# Shaping a nanobody against a Selenomonas DUF2922 protein

The starting design is a 122-residue nanobody that the calculation cannot place with confidence on its target, a DUF2922 domain-containing protein from Selenomonas. All structures and outcomes here are predicted rather than measured, and real binding may differ.

Target sequence: MAKALKMVFKLSDTQTATVSLADPKAGLTKAEAEAVMTDMIAKNALVVKGVNPKAIKAVYIRSSEDQELA

Starting nanobody: EVQLVESGGGLVQPGRSLTLSCAASGFTVSTSNMGWYRQAPGKQRELVALIIGSYTHYADSVKGRFTISRDNAKNSIYLQMNSLRPEDTALYYCAKLELYADDDGVPGEGYWGQGTQVTVSS

Folding the sequences together gives this model.
Amino acid sequence: MAKALKMVFKLSDTQTATVSLADPKAGLTKAEAEAVMTDMIAKNALVVKGVNPKAIKAVYIRSSEDQELA
Amino acid sequence: EVQLVESGGGLVQPGRSLTLSCAASGFTVSTSNMGWYRQAPGKQRELVALIIGSYTHYADSVKGRFTISRDNAKNSIYLQMNSLRPEDTALYYCAKLELYADDDGVPGEGYWGQGTQVTVSS
Repeated sequence: MAKALKMVFKLSDTQTATVSLADPKAGLTKAEAEAVMTDMIAKNALVVKGVNPKAIKAVYIRSSEDQELA
Repeated sequence: EVQLVESGGGLVQPGRSLTLSCAASGFTVSTSNMGWYRQAPGKQRELVALIIGSYTHYADSVKGRFTISRDNAKNSIYLQMNSLRPEDTALYYCAKLELYADDDGVPGEGYWGQGTQVTVSS
């Protein structure tokens, strides 16, 4: 089962930017993830379409699994 | 076409240093989110280092020992690994991370190199 951390940032009222990180550590908390996202915002780490994201929109872990058909 | 080619791995003694390189083609490293992952035998692949713009982040197990950097002139990223330990033994992968997509940008569906082996042993 593959897991990815989805860090969703607000770009504007209608646009978002998502950073996806594979294989997040076990037991990662929302607080830990939001601390990283807040730090990225404070440091203007992301530039998307010429703007720096100003706010967190969402953060979650997505789990996925491929099943080969017989 | 996007390609990532890792190099610089090898067998080293504990306490020594290595520099891994990842040469990218088909996209511009300076405007991309990049990372290093590693996978030891029998373990899940784990994030080692992340670089987004000027922001860097490291796994707790490598903080203070490893440094990720960009070389925009060579369209490459590096991983400087100091004070290597046997537990750093792994296959190290360079990855281009997904940004600006609501789609599932799982690294397995992003771009990965074939990896370079680092073995730390006496």

Numbering runs sequentially along each chain, without an antibody scheme. Each mutant is made from and compared with the reference, the best design so far.

## The CDR2 and CDR3 loops

Valine in place of Tyr100 and isoleucine in place of Pro107, both in the binder's CDR3, are disfavored by the calculation. Neither design has a reliable pose, so contacts cannot explain why.

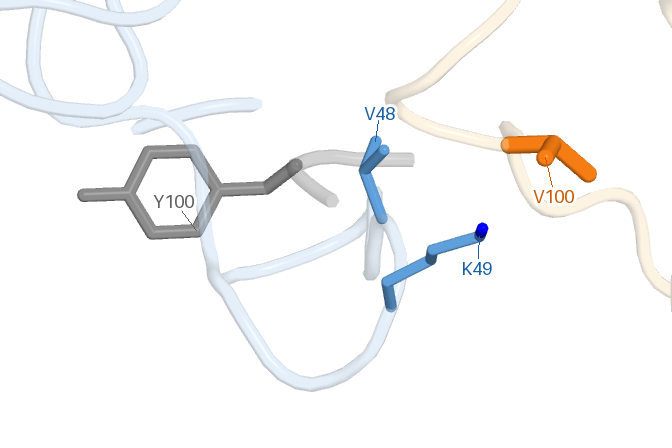
Valine (orange) in place of Tyr100 (gray), with target Val48 and Lys49 (blue) and the old binder laid onto the new pose. Here and below, any dashes link polar atoms that lie close in one sampled model; the description keeps to bonds found in a majority of the models.

Tyrosine in place of Ile52 in CDR2, with isoleucine in place of Glu98 in CDR3, underperforms in silico. The nanobody's placement stays uncertain.

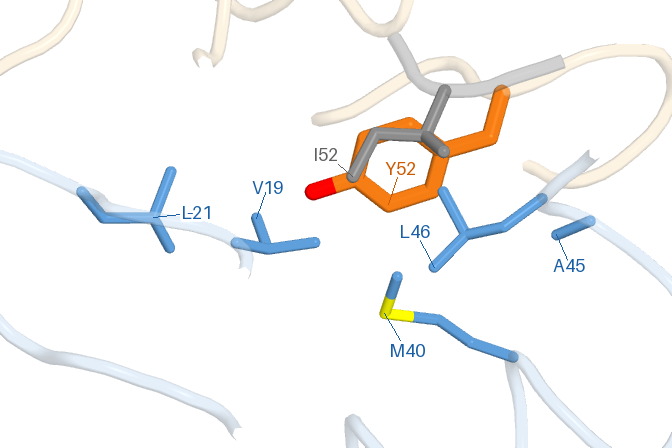
Tyrosine in place of Ile52, with target Met40, Ala45 and Leu46.

A mutant with leucine in place of Gly53, glycine in place of Ser54, glutamate in place of Val106 and tyrosine in place of Pro107 is predicted to bind worse. Both loops change, and no dependable interface emerges.

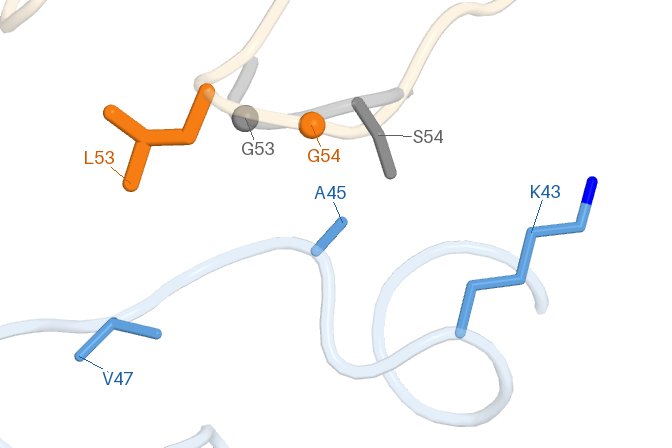
Leucine in place of Gly53 and glycine in place of Ser54, with target Lys43, Ala45 and Val47.

Leucine in place of Gly53, on its own, is also disfavored. Losing glycine may restrict the CDR2 turn, though no trustworthy pose supports that inference.

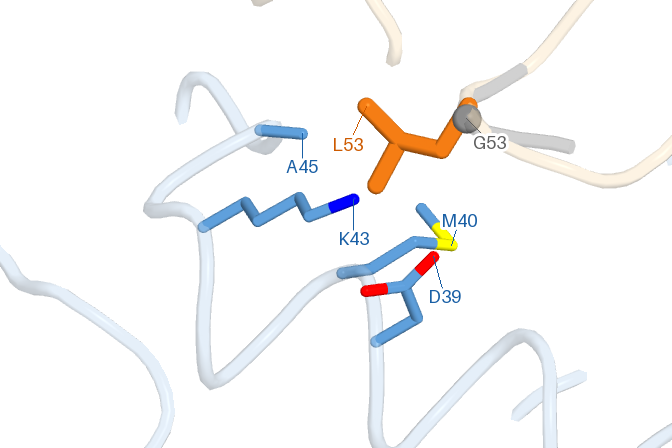
Leucine in place of Gly53, old binder overlaid on the new pose, with target Asp39, Met40, Lys43 and Ala45.

Arginine in place of Tyr100, serine in place of both Ala101 and Pro107, and isoleucine in place of Gly110 together underperform in silico. This reworked CDR3 leaves the docking unresolved.

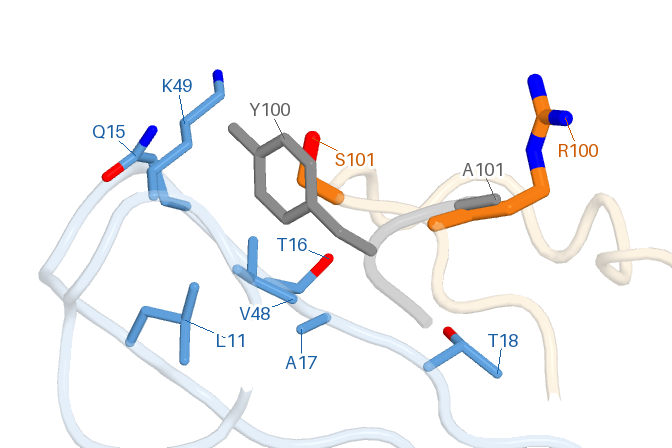
Arginine in place of Tyr100 and serine in place of Ala101, with target Thr16, Thr18, Val48 and Lys49.

Methionine in place of Gly53 with tyrosine in place of Ala101 leaves the prediction about the same. The added bulk does not settle the pose.

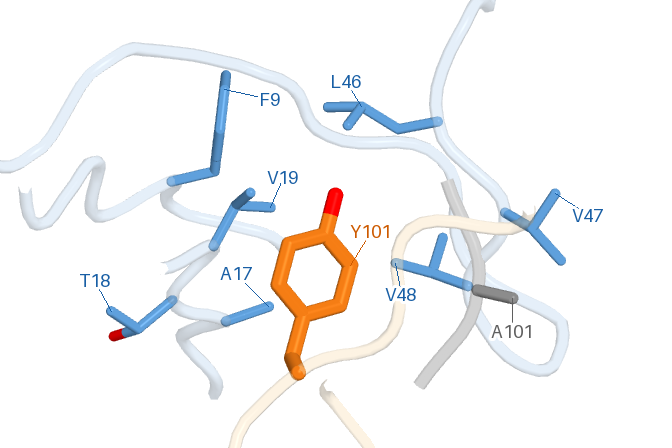
Tyrosine in place of Ala101, old binder overlaid on the new pose, with target Ala17, Val19, Leu46 and Val48.

Serine in place of Glu98 with tryptophan in place of Gly105 is roughly neutral in the calculation, again without contacts reliable enough to interpret.

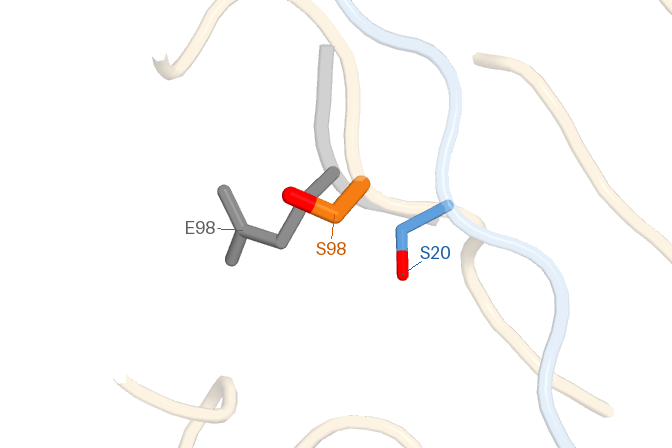
Serine in place of Glu98, with target Ser20.

Serine in place of Tyr55 is predicted to bind worse. CDR2 loses an aromatic ring, whose partners cannot be assigned while the placement is in doubt.

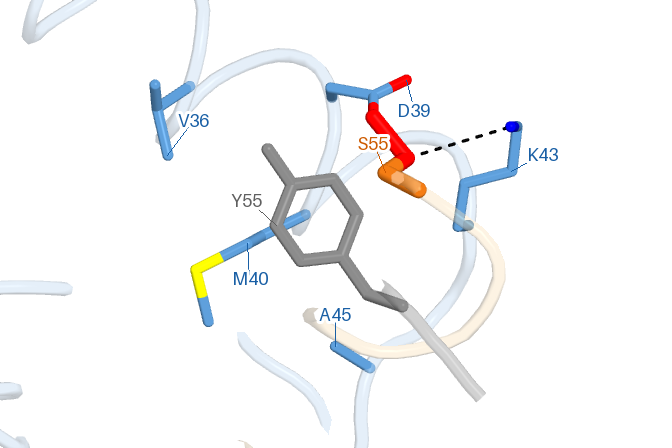
Serine in place of Tyr55, with target Val36, Asp39, Met40 and Lys43.

## The base and middle of CDR3

Lysine in place of Leu97 is disfavored by the calculation. Charge may be unwelcome at the base of CDR3, but the uncertain pose cannot confirm it.

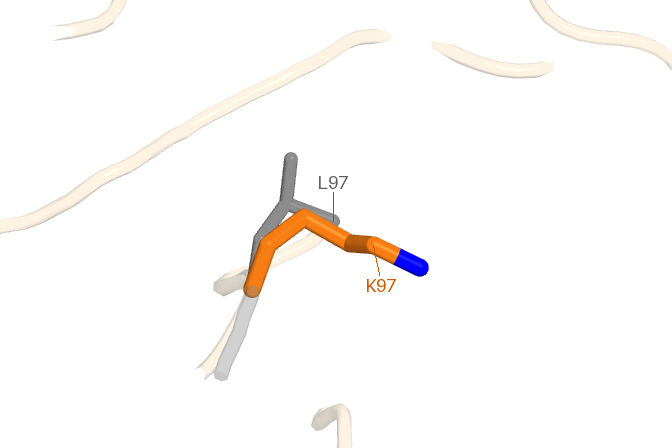
Lysine in place of Leu97, old binder overlaid on the new pose, with no target residue near enough to draw.

Valine in place of Leu97 performs about as well as the reference in silico. The pose remains doubtful, but the contrast with lysine suggests a preference for hydrophobic side chains. The starting design is still the reference.

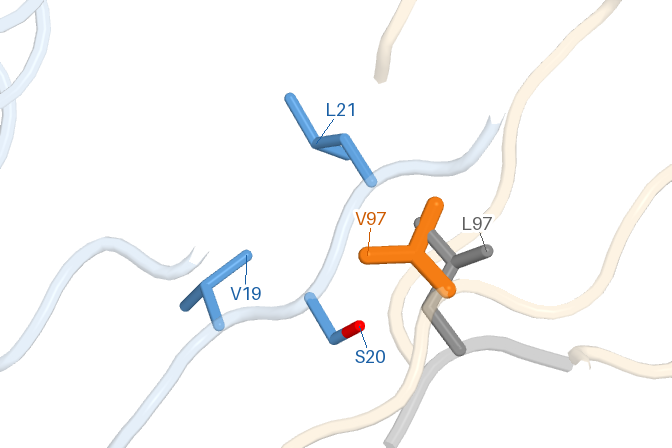
Valine in place of Leu97, with target Val19, Ser20 and Leu21.

Glutamine in place of Glu98, tyrosine in place of Ala101, threonine in place of Val106 and aspartate in place of Pro107 are together favored by the calculation. All four carry forward into a new reference, which has a defined pose.

Binder Gln98 forms a backbone-to-backbone hydrogen bond with target Ser20, on a strand. Tyr101 rests against the target's loop residues Val48 and Lys49, Asp107 makes a salt bridge with target Arg62, and Thr106 has no lasting contact. Backbone pairing and complementary charge plausibly anchor CDR3, but no single substitution can take the credit. Tyr101 brings no gain in the earlier mutant with Met53.

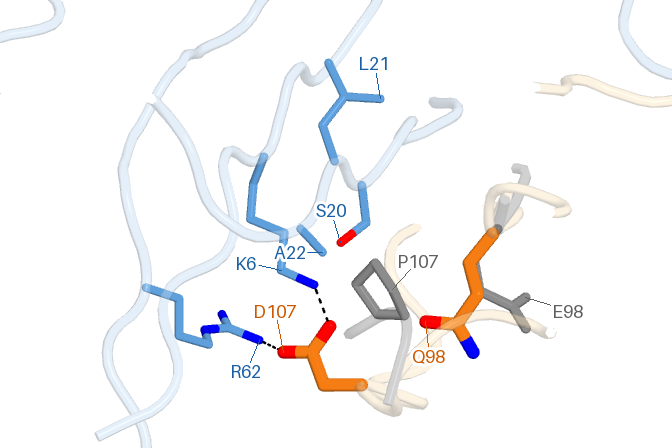
Glutamine in place of Glu98 and aspartate in place of Pro107, with target Lys6, Ser20 and Arg62.

## The target's helix and adjoining loop

Valine in place of Ile52, isoleucine in place of Leu99, threonine in place of Tyr101 and serine in place of Asp107 leave predicted binding about unchanged, and are not kept. Val52 retains isoleucine's contacts with target Met40, Ala45 and Leu46. Position 99 keeps target Val19 but loses Leu46, and position 101 keeps Lys49 but loses Val48. The salt bridge from position 107 disappears, as does a hydrogen bond from binder Asp102 to target Thr16. These losses do not explain the even outcome.

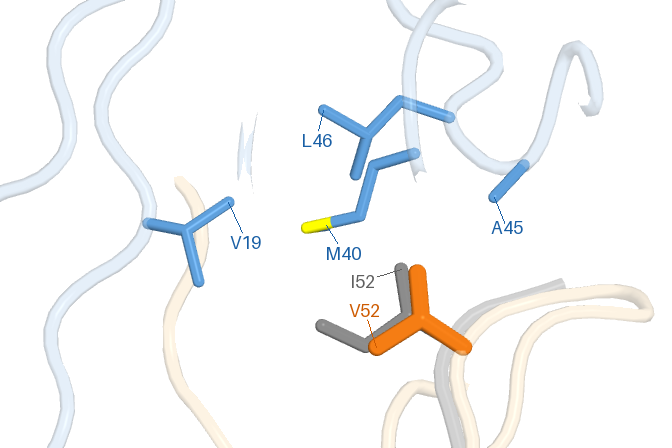
Valine in place of Ile52, with target Val19, Met40, Ala45 and Leu46.

Leucine in place of Ile52, arginine in place of both Gly53 and Tyr100, and tyrosine in place of Ser54 underperform in silico. Leu52 loses target Leu46, and Tyr54 finds no stable partner where serine grazes the target. Arg100 keeps the backbone bond to target Thr18 but lacks tyrosine's packing against Thr18 and Ser20.

There are gains too: Arg53 pairs its backbone with target Ala45 and touches Val47, and binder Asp103 hydrogen-bonds to target Tyr60. The lost packing may outweigh them.

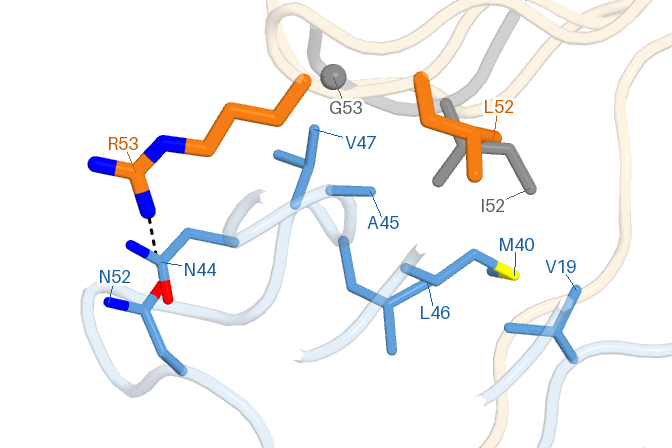
Leucine in place of Ile52 and arginine in place of Gly53, with target Met40, Ala45, Leu46 and Val47.

With tyrosine in place of His57 and glutamate in place of Tyr101, the nanobody is predicted to bind better and becomes the reference. Histidine only brushes Val36 on the target's helix, whereas tyrosine lies against it. Glu101 preserves the packing with target Val48 and Lys49 and adds a salt bridge to that lysine. Fuller helix coverage, charge pairing or both may account for the gain.

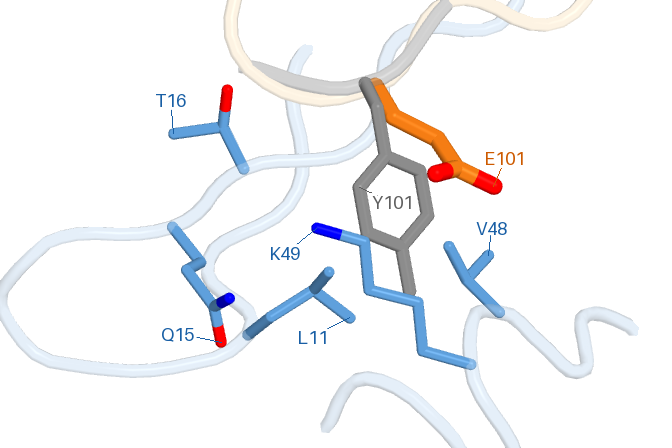
Glutamate in place of Tyr101, with target Gln15, Val48 and Lys49.

## The C-terminal side of CDR3

Glutamine in place of Gly110 outperforms the reference by a wide margin in silico and is carried forward. Glycine has no consistent contact, while glutamine lies against target Ala22 and hydrogen-bonds to its backbone. Binder Arg45 loses its packing against target Asp23, and binder Gly105 its backbone hydrogen bond to target Arg62. This lone substitution earns the credit, probably because its amide reaches an exposed backbone group and secures this end of the interface.

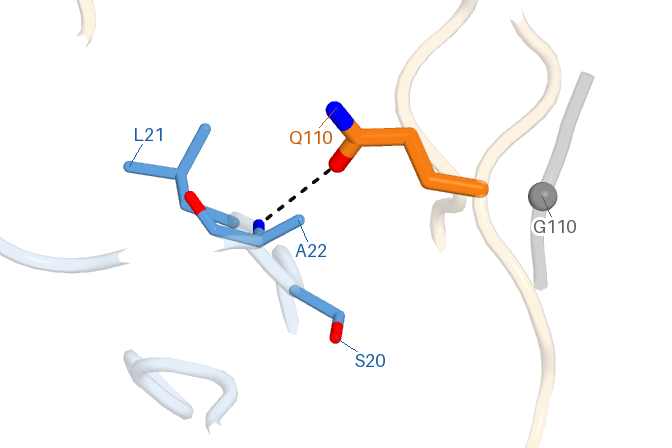
Glutamine in place of Gly110, with target Ser20, Leu21 and Ala22.

## The hydrophobic patch and neighboring strand

Leucine in place of Ile52 with serine in place of Asp102 is predicted to bind far worse. Leu52 holds target Met40 but loses Ala45 and Leu46. Asp102 touches target Gln15 and bonds to the Thr16 backbone through both its main chain and side chain, whereas serine only skims that strand.

Binder Asp104 also loses its hold on target Lys6 and Tyr60. New packing of Tyr100 against target Thr18 and a salt bridge from Asp107 to target Lys6 apparently cannot compensate. Both Leu52 mutants lose Leu46 and underperform, but neither isolates that substitution.

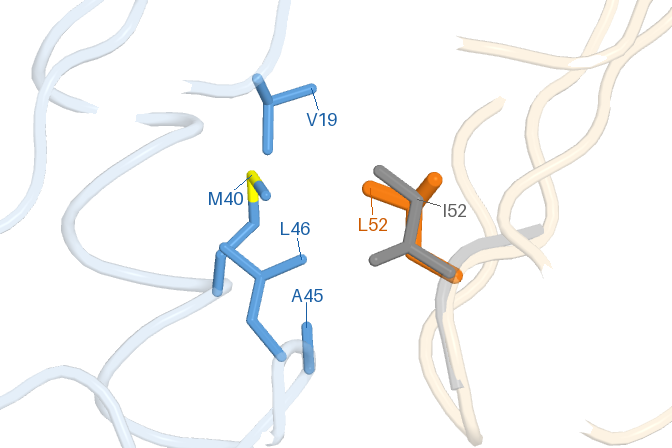
Leucine in place of Ile52, with target Val19, Met40, Ala45 and Leu46.

Isoleucine in place of both Tyr55 and Leu99 is disfavored by the calculation. Ile55 keeps target Asp39, Lys43 and Ala45 but misses Val36 and Met40, while position 99 makes the same faint contacts as before. Binder Tyr57 gains a hydrogen bond to target Asp39, and binder Ile52 loses Ala45. Reduced coverage of the helix is the likelier cause, consistent with the earlier result for serine at position 55.

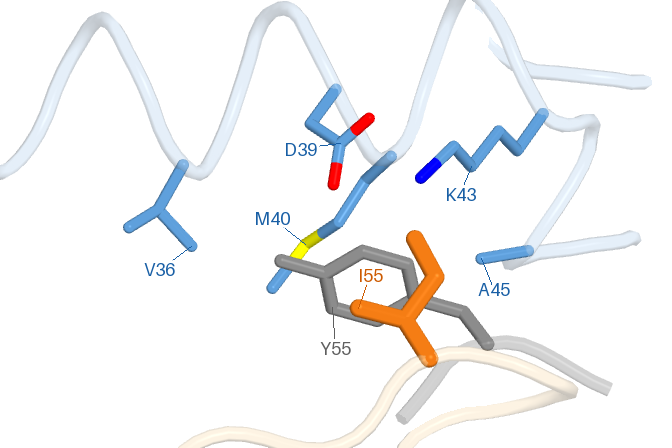
Isoleucine in place of Tyr55, with target Val36, Asp39, Met40, Lys43 and Ala45.

## The whole interface

The best design carries Tyr57, Gln98, Glu101, Thr106, Asp107 and Gln110. It far outperforms the start in silico and has a confidently predicted interface.

Final nanobody: EVQLVESGGGLVQPGRSLTLSCAASGFTVSTSNMGWYRQAPGKQRELVALIIGSYTYYADSVKGRFTISRDNAKNSIYLQMNSLRPEDTALYYCAKLQLYEDDDGTDGEQYWGQGTQVTVSS

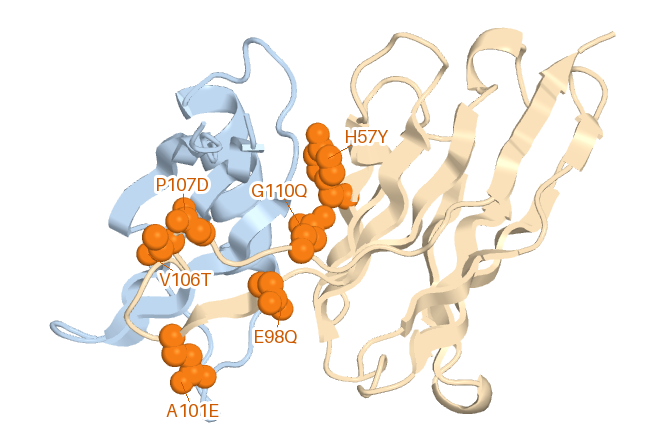
The final complex, with the target pale blue, the binder pale orange and side chains that differ from the start as orange spheres.

The predictions favor a CDR3 that runs along the target's strand, with binder positions 98, 100 and 102 pairing backbones with Ser20, Thr18 and Thr16. At either end, they favor polar side chains that reach the target's backbone: aspartate at 102 and, most clearly, glutamine at 110. Acidic residues suit the nearby positive charges, with Glu101 meeting target Lys49 and, in the final model, Asp104 rather than Asp107 meeting target Arg62.

Toward the helix and its adjoining loop, the favored binder has tyrosines at 55 and 57 and a beta-branched hydrophobic residue at 52. Binder Leu50 and Leu97 cover target Leu21. The framework contributes as well, though no mutant tests it: Tyr37 and Trp112 meet target Ala22, and Arg45 forms a salt bridge with target Asp23.

Single substitutions argue against lysine at 97, serine at 55 and leucine at 53. Less directly, the combined mutants suggest avoiding leucine at 52, isoleucine at 55, and the loss of Tyr100 or Asp102.